Substitutions in a minibinder against an FHA domain-containing protein

The target was an FHA domain-containing protein from the BOP clade: HGHPHTMLCGMVMCQYSQIGLEPLYVHRMSHYLFGRERRIADIPTDHPSCSKQHAVLQYRLVEKEQPDGMMSKQVRPYLMDLGSTNGTFINEDRIESHRYYELFERDNIKFGNSSREYVLLHENSTD

The starting binder was: MKSKLEIFQEKMIAFFKKRGLTVSQNGLRFEVKNFTKKHMKEFIKFFKKNPPFPGFTLLVAKQ

This is the structural model for those sequences.
Amino acid sequence: HGHPHTMLCGMVMCQYSQIGLEPLYVHRMSHYLFGRERRIADIPTDHPSCSKQHAVLQYRLVEKEQPDGMMSKQVRPYLMDLGSTNGTFINEDRIESHRYYELFERDNIKFGNSSREYVLLHENSTD
Amino acid sequence: MKSKLEIFQEKMIAFFKKRGLTVSQNGLRFEVKNFTKKHMKEFIKFFKKNPPFPGFTLLVAKQ
Repeated sequence: HGHPHTMLCGMVMCQYSQIGLEPLYVHRMSHYLFGRERRIADIPTDHPSCSKQHAVLQYRLVEKEQPDGMMSKQVRPYLMDLGSTNGTFINEDRIESHRYYELFERDNIKFGNSSREYVLLHENSTD
Repeated sequence: MKSKLEIFQEKMIAFFKKRGLTVSQNGLRFEVKNFTKKHMKEFIKFFKKNPPFPGFTLLVAKQ
């Protein structure tokens, strides 16, 4: 019922492919720790059911096959649960610990038993 | 000279102020009170029209 909510907007930046061959810079700058403790976490979850080091959002350079059979390198966001006690959930499905899961636009992420929902917005560069 | 990220941040703050919303900033984190479902729909449209650069990701949390 129409109650106002607080929006927390945290910017998670892709360190971009430049035109050319500089994808290296992405992996040097590219991880964000989720966890309940503000002094440790890059993105505090603020809920006691969450682990201190709960999950990591990491940009990864991956190769993907194009329709013409050529390989291209893309920088994509991934989420990995770090062995959390109460789990990490993408779109209501609990993910495996220590395994990278690619994130897509509007994926919904929840940590532990917290009701806080994190929604990923991602710029697609298609015309 | 302002970076593409700084330009986006200014546009985002203007988006909130135009709608009467109070925004507070701490580094790369923005807190916006009284944010409604209607604001979210409008914000998604704003984001799609005003991305700072290709591949930019924004994480939005609802409490």

Every structure and binding outcome here was computed by a model, and none was measured experimentally.

1. The starting binder was the first template, meaning the best design so far. This candidate put isoleucine in place of Gly55, whose backbone hydrogen-bonded to target Glu123, and leucine in place of Thr57, which hydrogen-bonded to target Tyr59 and His122. Predicted binding was far weaker, with no reliable pose. Leucine lacks threonine's hydroxyl and isoleucine adds bulk, so either could have disturbed this strand.

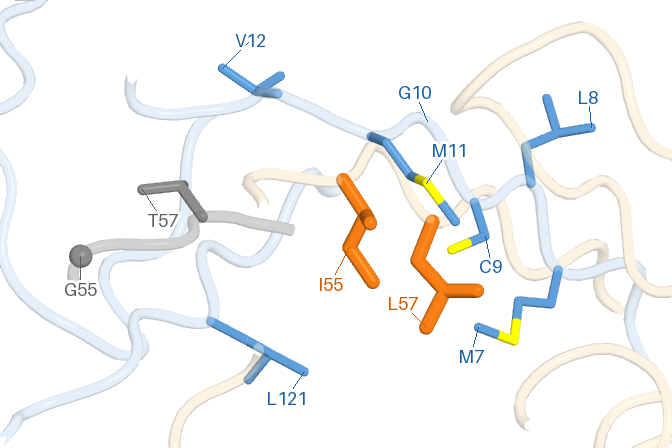
Leu57 and Ile55 overlaid on the template near target Met11, Val12 and Leu121, with old side chains gray, new ones orange and target residues blue. These views use one predicted model apiece and draw its polar contacts as dashes; a bond that most other predictions lack is treated as absent in the text.

2. Arginine went in place of Lys48, a helix residue that only grazed target Glu105. This was predicted to weaken binding greatly, and the binder's placement became uncertain. So slight a contact does not explain the loss.

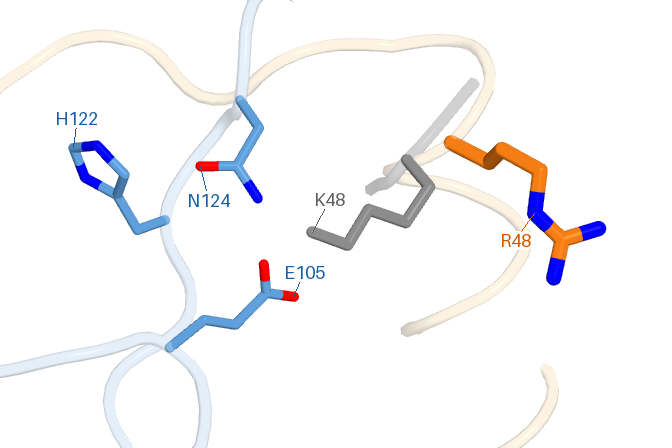
Arginine in place of Lys48, overlaid near target Glu105, His122 and Asn124.

3. The candidate carried isoleucine in place of both Gly55, beside target Glu123, and Val60, which lay against target Met7 and Leu121. By the model, it was much less likely to bind, and no dependable pose emerged. Ile55, shared with candidate 1, was a suspect but was never tested alone.

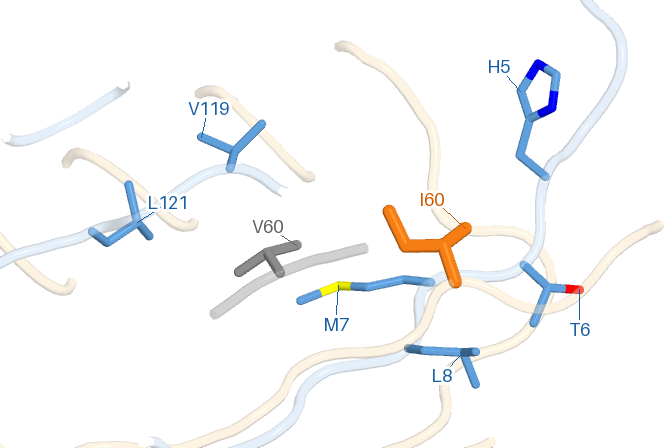
Isoleucine in place of Val60, overlaid near target Met7, Val119 and Leu121.

4. Tyrosine in place of Leu58 came with lysine in place of Val60. Between them, the old side chains touched target Met7, Cys9, Met11 and Leu121. Predicted binding fell sharply, leaving no trustworthy pose. A hydroxyl or a charge probably suited this nonpolar patch poorly.

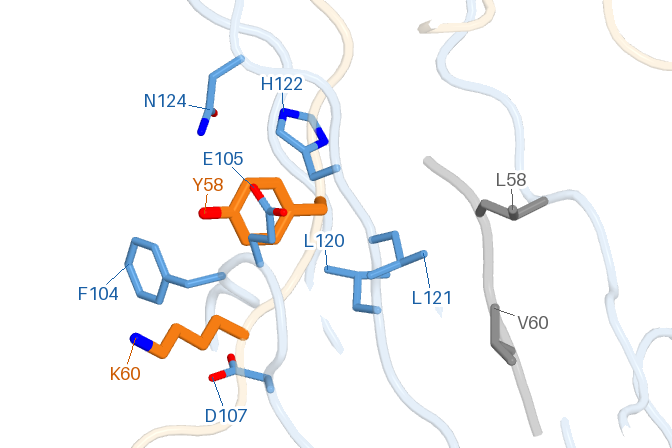
Tyr58 and Lys60 overlaid near target Leu120, Leu121 and His122.

5. The substitutions were valine in place of Arg29, tyrosine in place of Phe35, phenylalanine in place of Val60 and arginine in place of Ala61. On the target, the first had contacted Asp42 and Pro44, the middle two Met7, and the fourth Arg116 and Tyr118. Together they were predicted to diminish binding severely. No clear pose formed, perhaps because larger side chains crowded the binder's terminal strand.

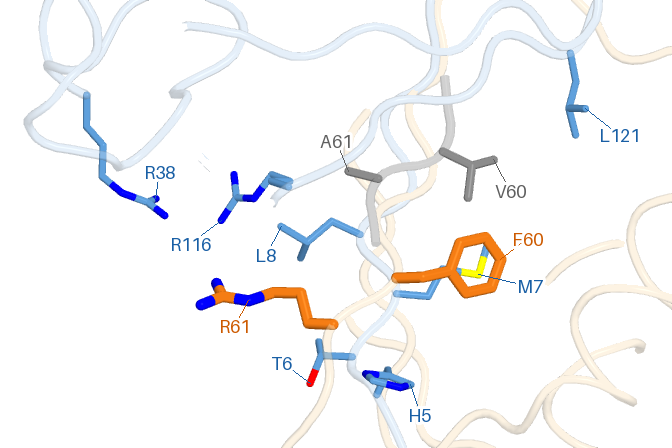
Phe60 and Arg61 overlaid near target Met7, Arg116 and Leu121.

6. Histidine was tried in place of Phe35, a loop residue resting on target Met7. Predicted binding was weaker, and the pose was uncertain. The more polar ring may have been a poorer partner for methionine.

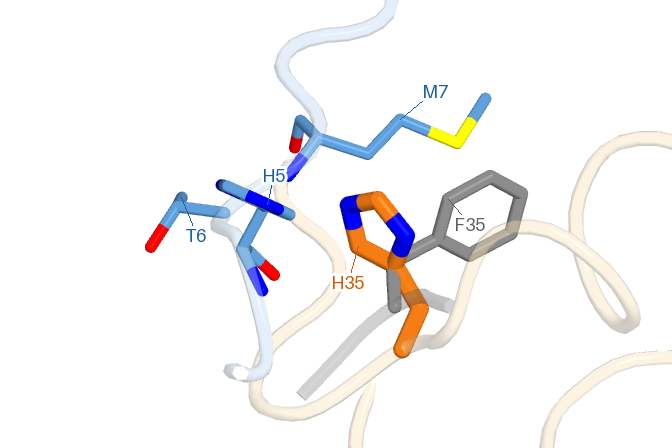
Histidine in place of Phe35, overlaid near target His5, Thr6 and Met7.

7. Histidine went in place of Arg29, which contacted target Asp42 and Pro44 near target Arg38, and alanine in place of Pro51, which touched target Glu123. The pair was predicted to strengthen binding, and this candidate became the template. His29 only brushed the target, Ala51 kept the old contact, and binder Gly55 now paired backbones with target Glu123. Relief of repulsion between the arginines, or a more flexible loop, may have helped.

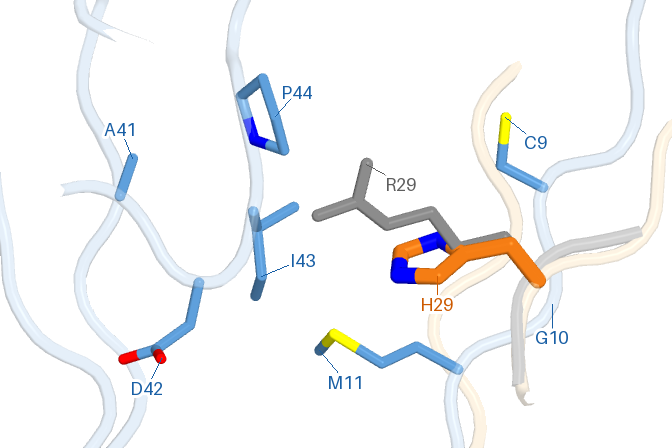
Histidine in place of Arg29, near target Gly10, Met11, Asp42 and Pro44.

8. This candidate had leucine in place of Phe16, glycine in place of Asn34, lysine in place of Pro54 and methionine in place of Lys62. The first two had made little contact, Pro54 touched target Ser125, and Lys62 formed a salt bridge with target Glu117. Predicted binding was stronger, and all four entered the template. Leu16 reached target Met11, Lys54 touched target Ser125 and Thr126, and Met62 lost the salt bridge but kept its backbone bond. Binder Leu28 and Met40 also gained nonpolar contacts, so better packing plausibly contributed, though no substitution was isolated.

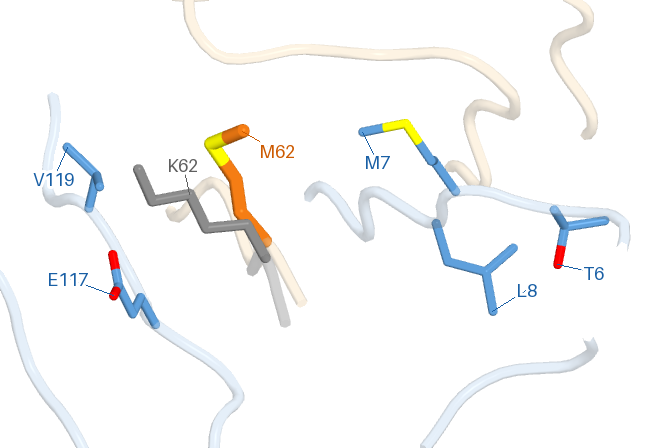
Methionine in place of Lys62, near target Met7, Glu117 and Val119.

9. Tyrosine in place of Phe35 joined isoleucine in place of Met40, arginine in place of Lys54 and valine in place of Phe56. The old residues' target partners included Met11, Leu121, Ser125 and Met13, respectively. The model rated this candidate far less likely to bind. In a shifted pose, Arg54 formed a salt bridge with target Glu123, but Ile40 lost steady contact and Val56 missed target Met13. Lost packing may have outweighed the new charge pair.

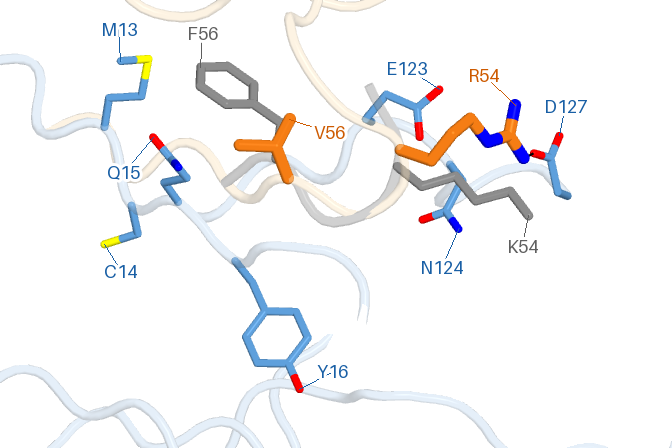
Val56 and Arg54 near target Met13, Tyr16 and Glu123.

10. Lysine went in place of Ala61, which nestled against target Gly10, Arg116 and Tyr118. This was predicted to weaken binding. The pose shifted, the backbone bond to target Gly10 disappeared, and the lysine sat near target Arg116. Both length and like charge probably counted against it.

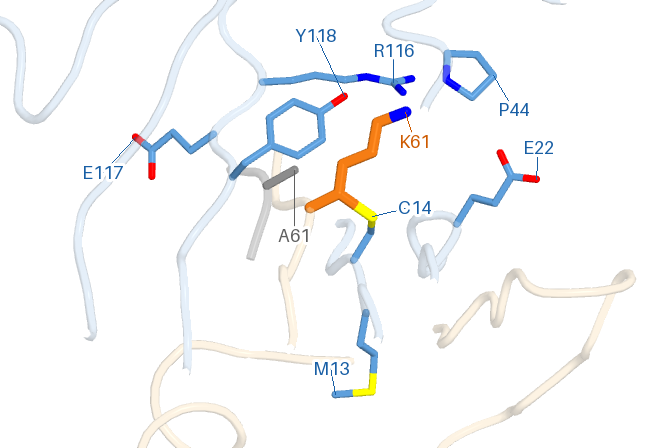
Lysine in place of Ala61, near target Arg116, Glu117 and Tyr118.

11. Histidine stood in place of Lys33, which skimmed target Thr6 to Leu8, and lysine in place of Gly55, the backbone partner of target Glu123. Predicted binding was much weaker. His33 hydrogen-bonded to target Thr6, while Lys55 touched target Tyr16 and lost the backbone pairing. As with candidates 1 and 3, position 55 may have needed glycine's small size or flexibility.

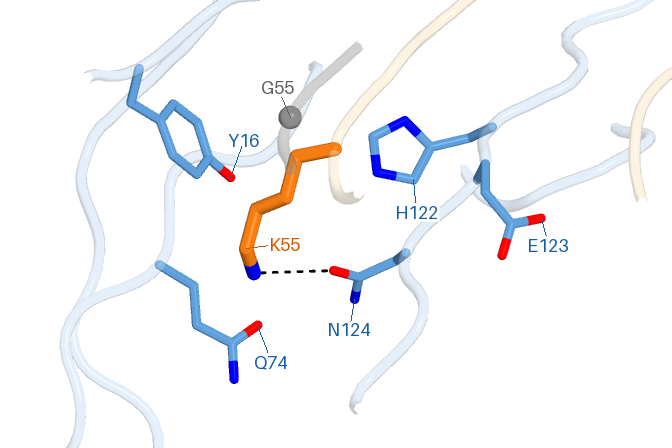
Lysine in place of Gly55, near target Tyr16 and Glu123.

12. The candidate combined aspartate in place of Lys54, leucine in place of Phe56, isoleucine in place of Leu59 and glutamate in place of Met62. Their respective target contacts had included Ser125, Met13, Phe34 and Glu117. Predicted binding dropped steeply, and the model could not settle on a pose. Glu62 might have repelled target Glu117, but the four effects could not be separated.

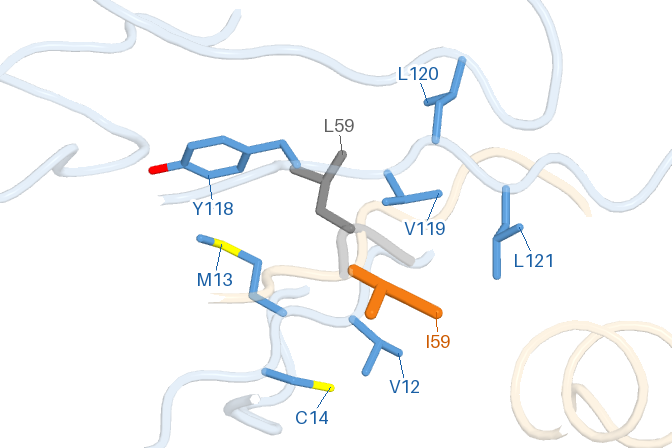
Isoleucine in place of Leu59, overlaid near target Val12, Tyr118 and Leu120.

13. Tyrosine went in place of both Phe30 and Phe47, with isoleucine in place of Val32 and valine in place of Phe35. Phe47 had lain on target Leu121 and His122, and the others along target Cys9, Met11 and Met13. The set was predicted to diminish binding greatly. Tyr47 gained hydrogen bonds to the target backbone, but Tyr30 and Ile32 paired two residues earlier along the target strand, and binder Met40 and Phe43 left target Leu121. The slippage and lost packing probably cost more than the new bonds offered.

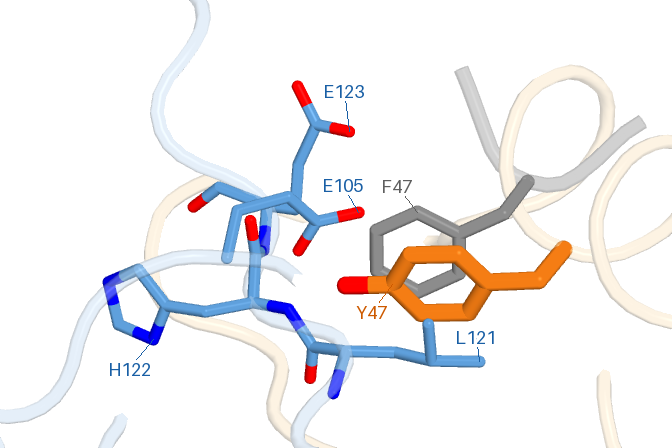
Tyrosine in place of Phe47, near target Leu121, His122 and Glu123.

14. Leucine was put in place of both Phe8, which touched target Met13, and Ile44, which touched target Arg106 and Leu121. Binding became far less likely, by the model. Leu44 kept both partners, but Leu8 had no lasting contact and the pose moved. The changed shapes may have altered how the helices sat.

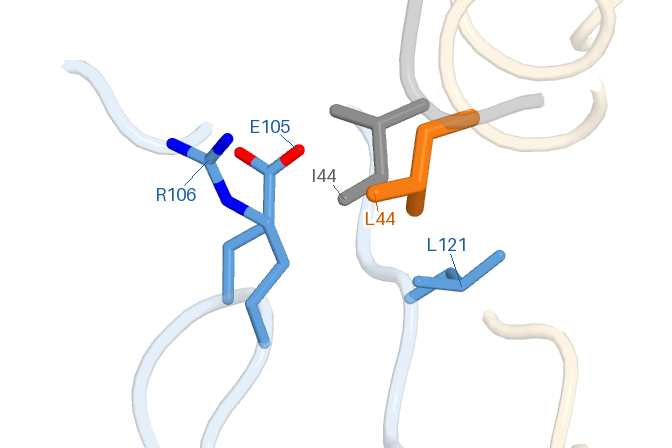
Leucine in place of Ile44, near target Glu105, Arg106 and Leu121.

15. Methionine went in place of Leu16 and Phe56, which rested on target Met11 and Met13, respectively. Predicted binding was weaker. Both contacts survived, although binder Leu28 no longer packed against target Met13. The contacts gave no clear explanation, but flexible methionines may have held this patch less firmly.

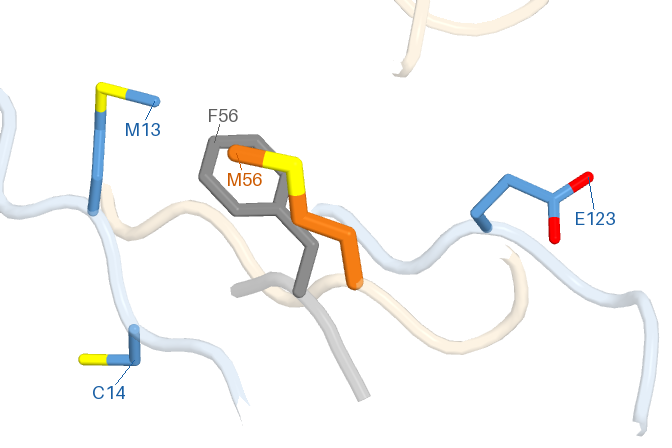
Methionine in place of Phe56, near target Met13, Cys14 and Glu123.

16. Phenylalanine in place of Leu28 accompanied tyrosine in place of Glu31, glycine in place of Phe47 and serine in place of Met62. The originals' target partners included Met13, Leu8, Leu121 and Glu117, in that order. These substitutions were predicted to weaken binding drastically, with no credible pose. Glycine removes the ring and tends to destabilize helices, making it one possible cause.

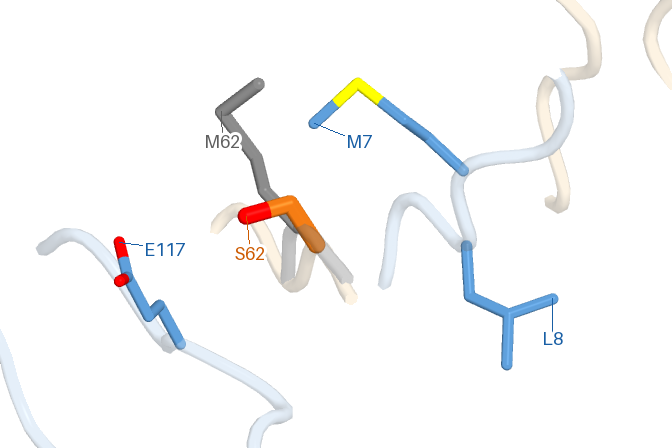
Serine in place of Met62, overlaid near target Met7, Leu8 and Glu117.

17. Asparagine went in place of Leu28, a loop residue that both leaned on target Met13 and paired with its backbone. By the model, this candidate was more likely to bind, and it became the template. Asn28 kept the backbone bond but gave up the packing. The contacts did not explain the gain, though asparagine often suits turns.

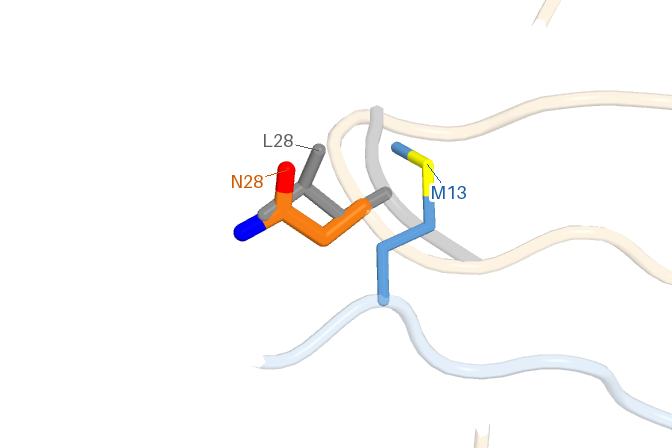
Asparagine in place of Leu28, beside target Met13.

Candidate 17 was the best overall, with predicted binding far stronger than at the start and a confidently modelled interface. It carried Leu16, Asn28, His29, Gly34, Ala51, Lys54 and Met62: MKSKLEIFQEKMIAFLKKRGLTVSQNGNHFEVKGFTKKHMKEFIKFFKKNAPFKGFTLLVAMQ

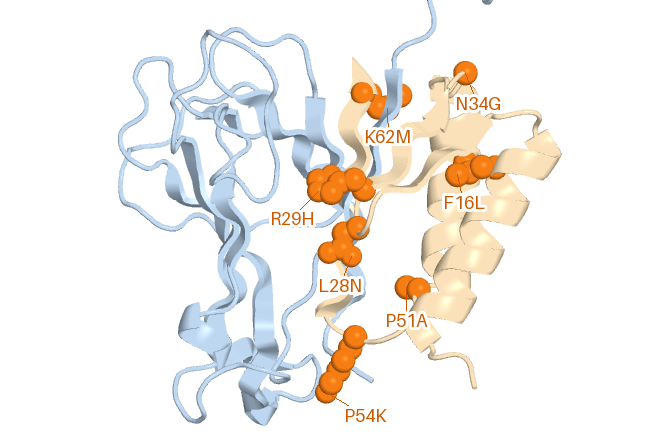
The whole final complex, with the target pale blue, the binder pale orange and side chains that differ from the start as orange spheres.

The predictions favored a binder that paired backbones with the target along two stretches: binder residues 28 to 32 beside target Cys9 to Met13, and binder residues 55 to 63 between target Leu8 to Cys14 and Glu117 to Glu123. Nonpolar side chains surrounded these strands. Binder Leu16, Phe30, Val32, Phe35, Phe56 and Leu58 covered target Met11 and Met13, binder Phe43, Phe47 and Val60 covered target Leu121, and binder Leu59 met target Phe34 and Leu120. Binder Thr57 supplied a hydroxyl near target Tyr59 and His122.

Single substitutions in the binder favored asparagine at 28, phenylalanine at 35, lysine at 48 and small, neutral alanine at 61. Combined ones suggested, less firmly, keeping glycine at 55 and phenylalanine at 8, 47 and 56. The predictions tended to disfavor positive charge beside target Arg38 or Arg116, polar groups on the methionine-rich patch, and trading nonpolar packing for extra salt bridges or hydrogen bonds.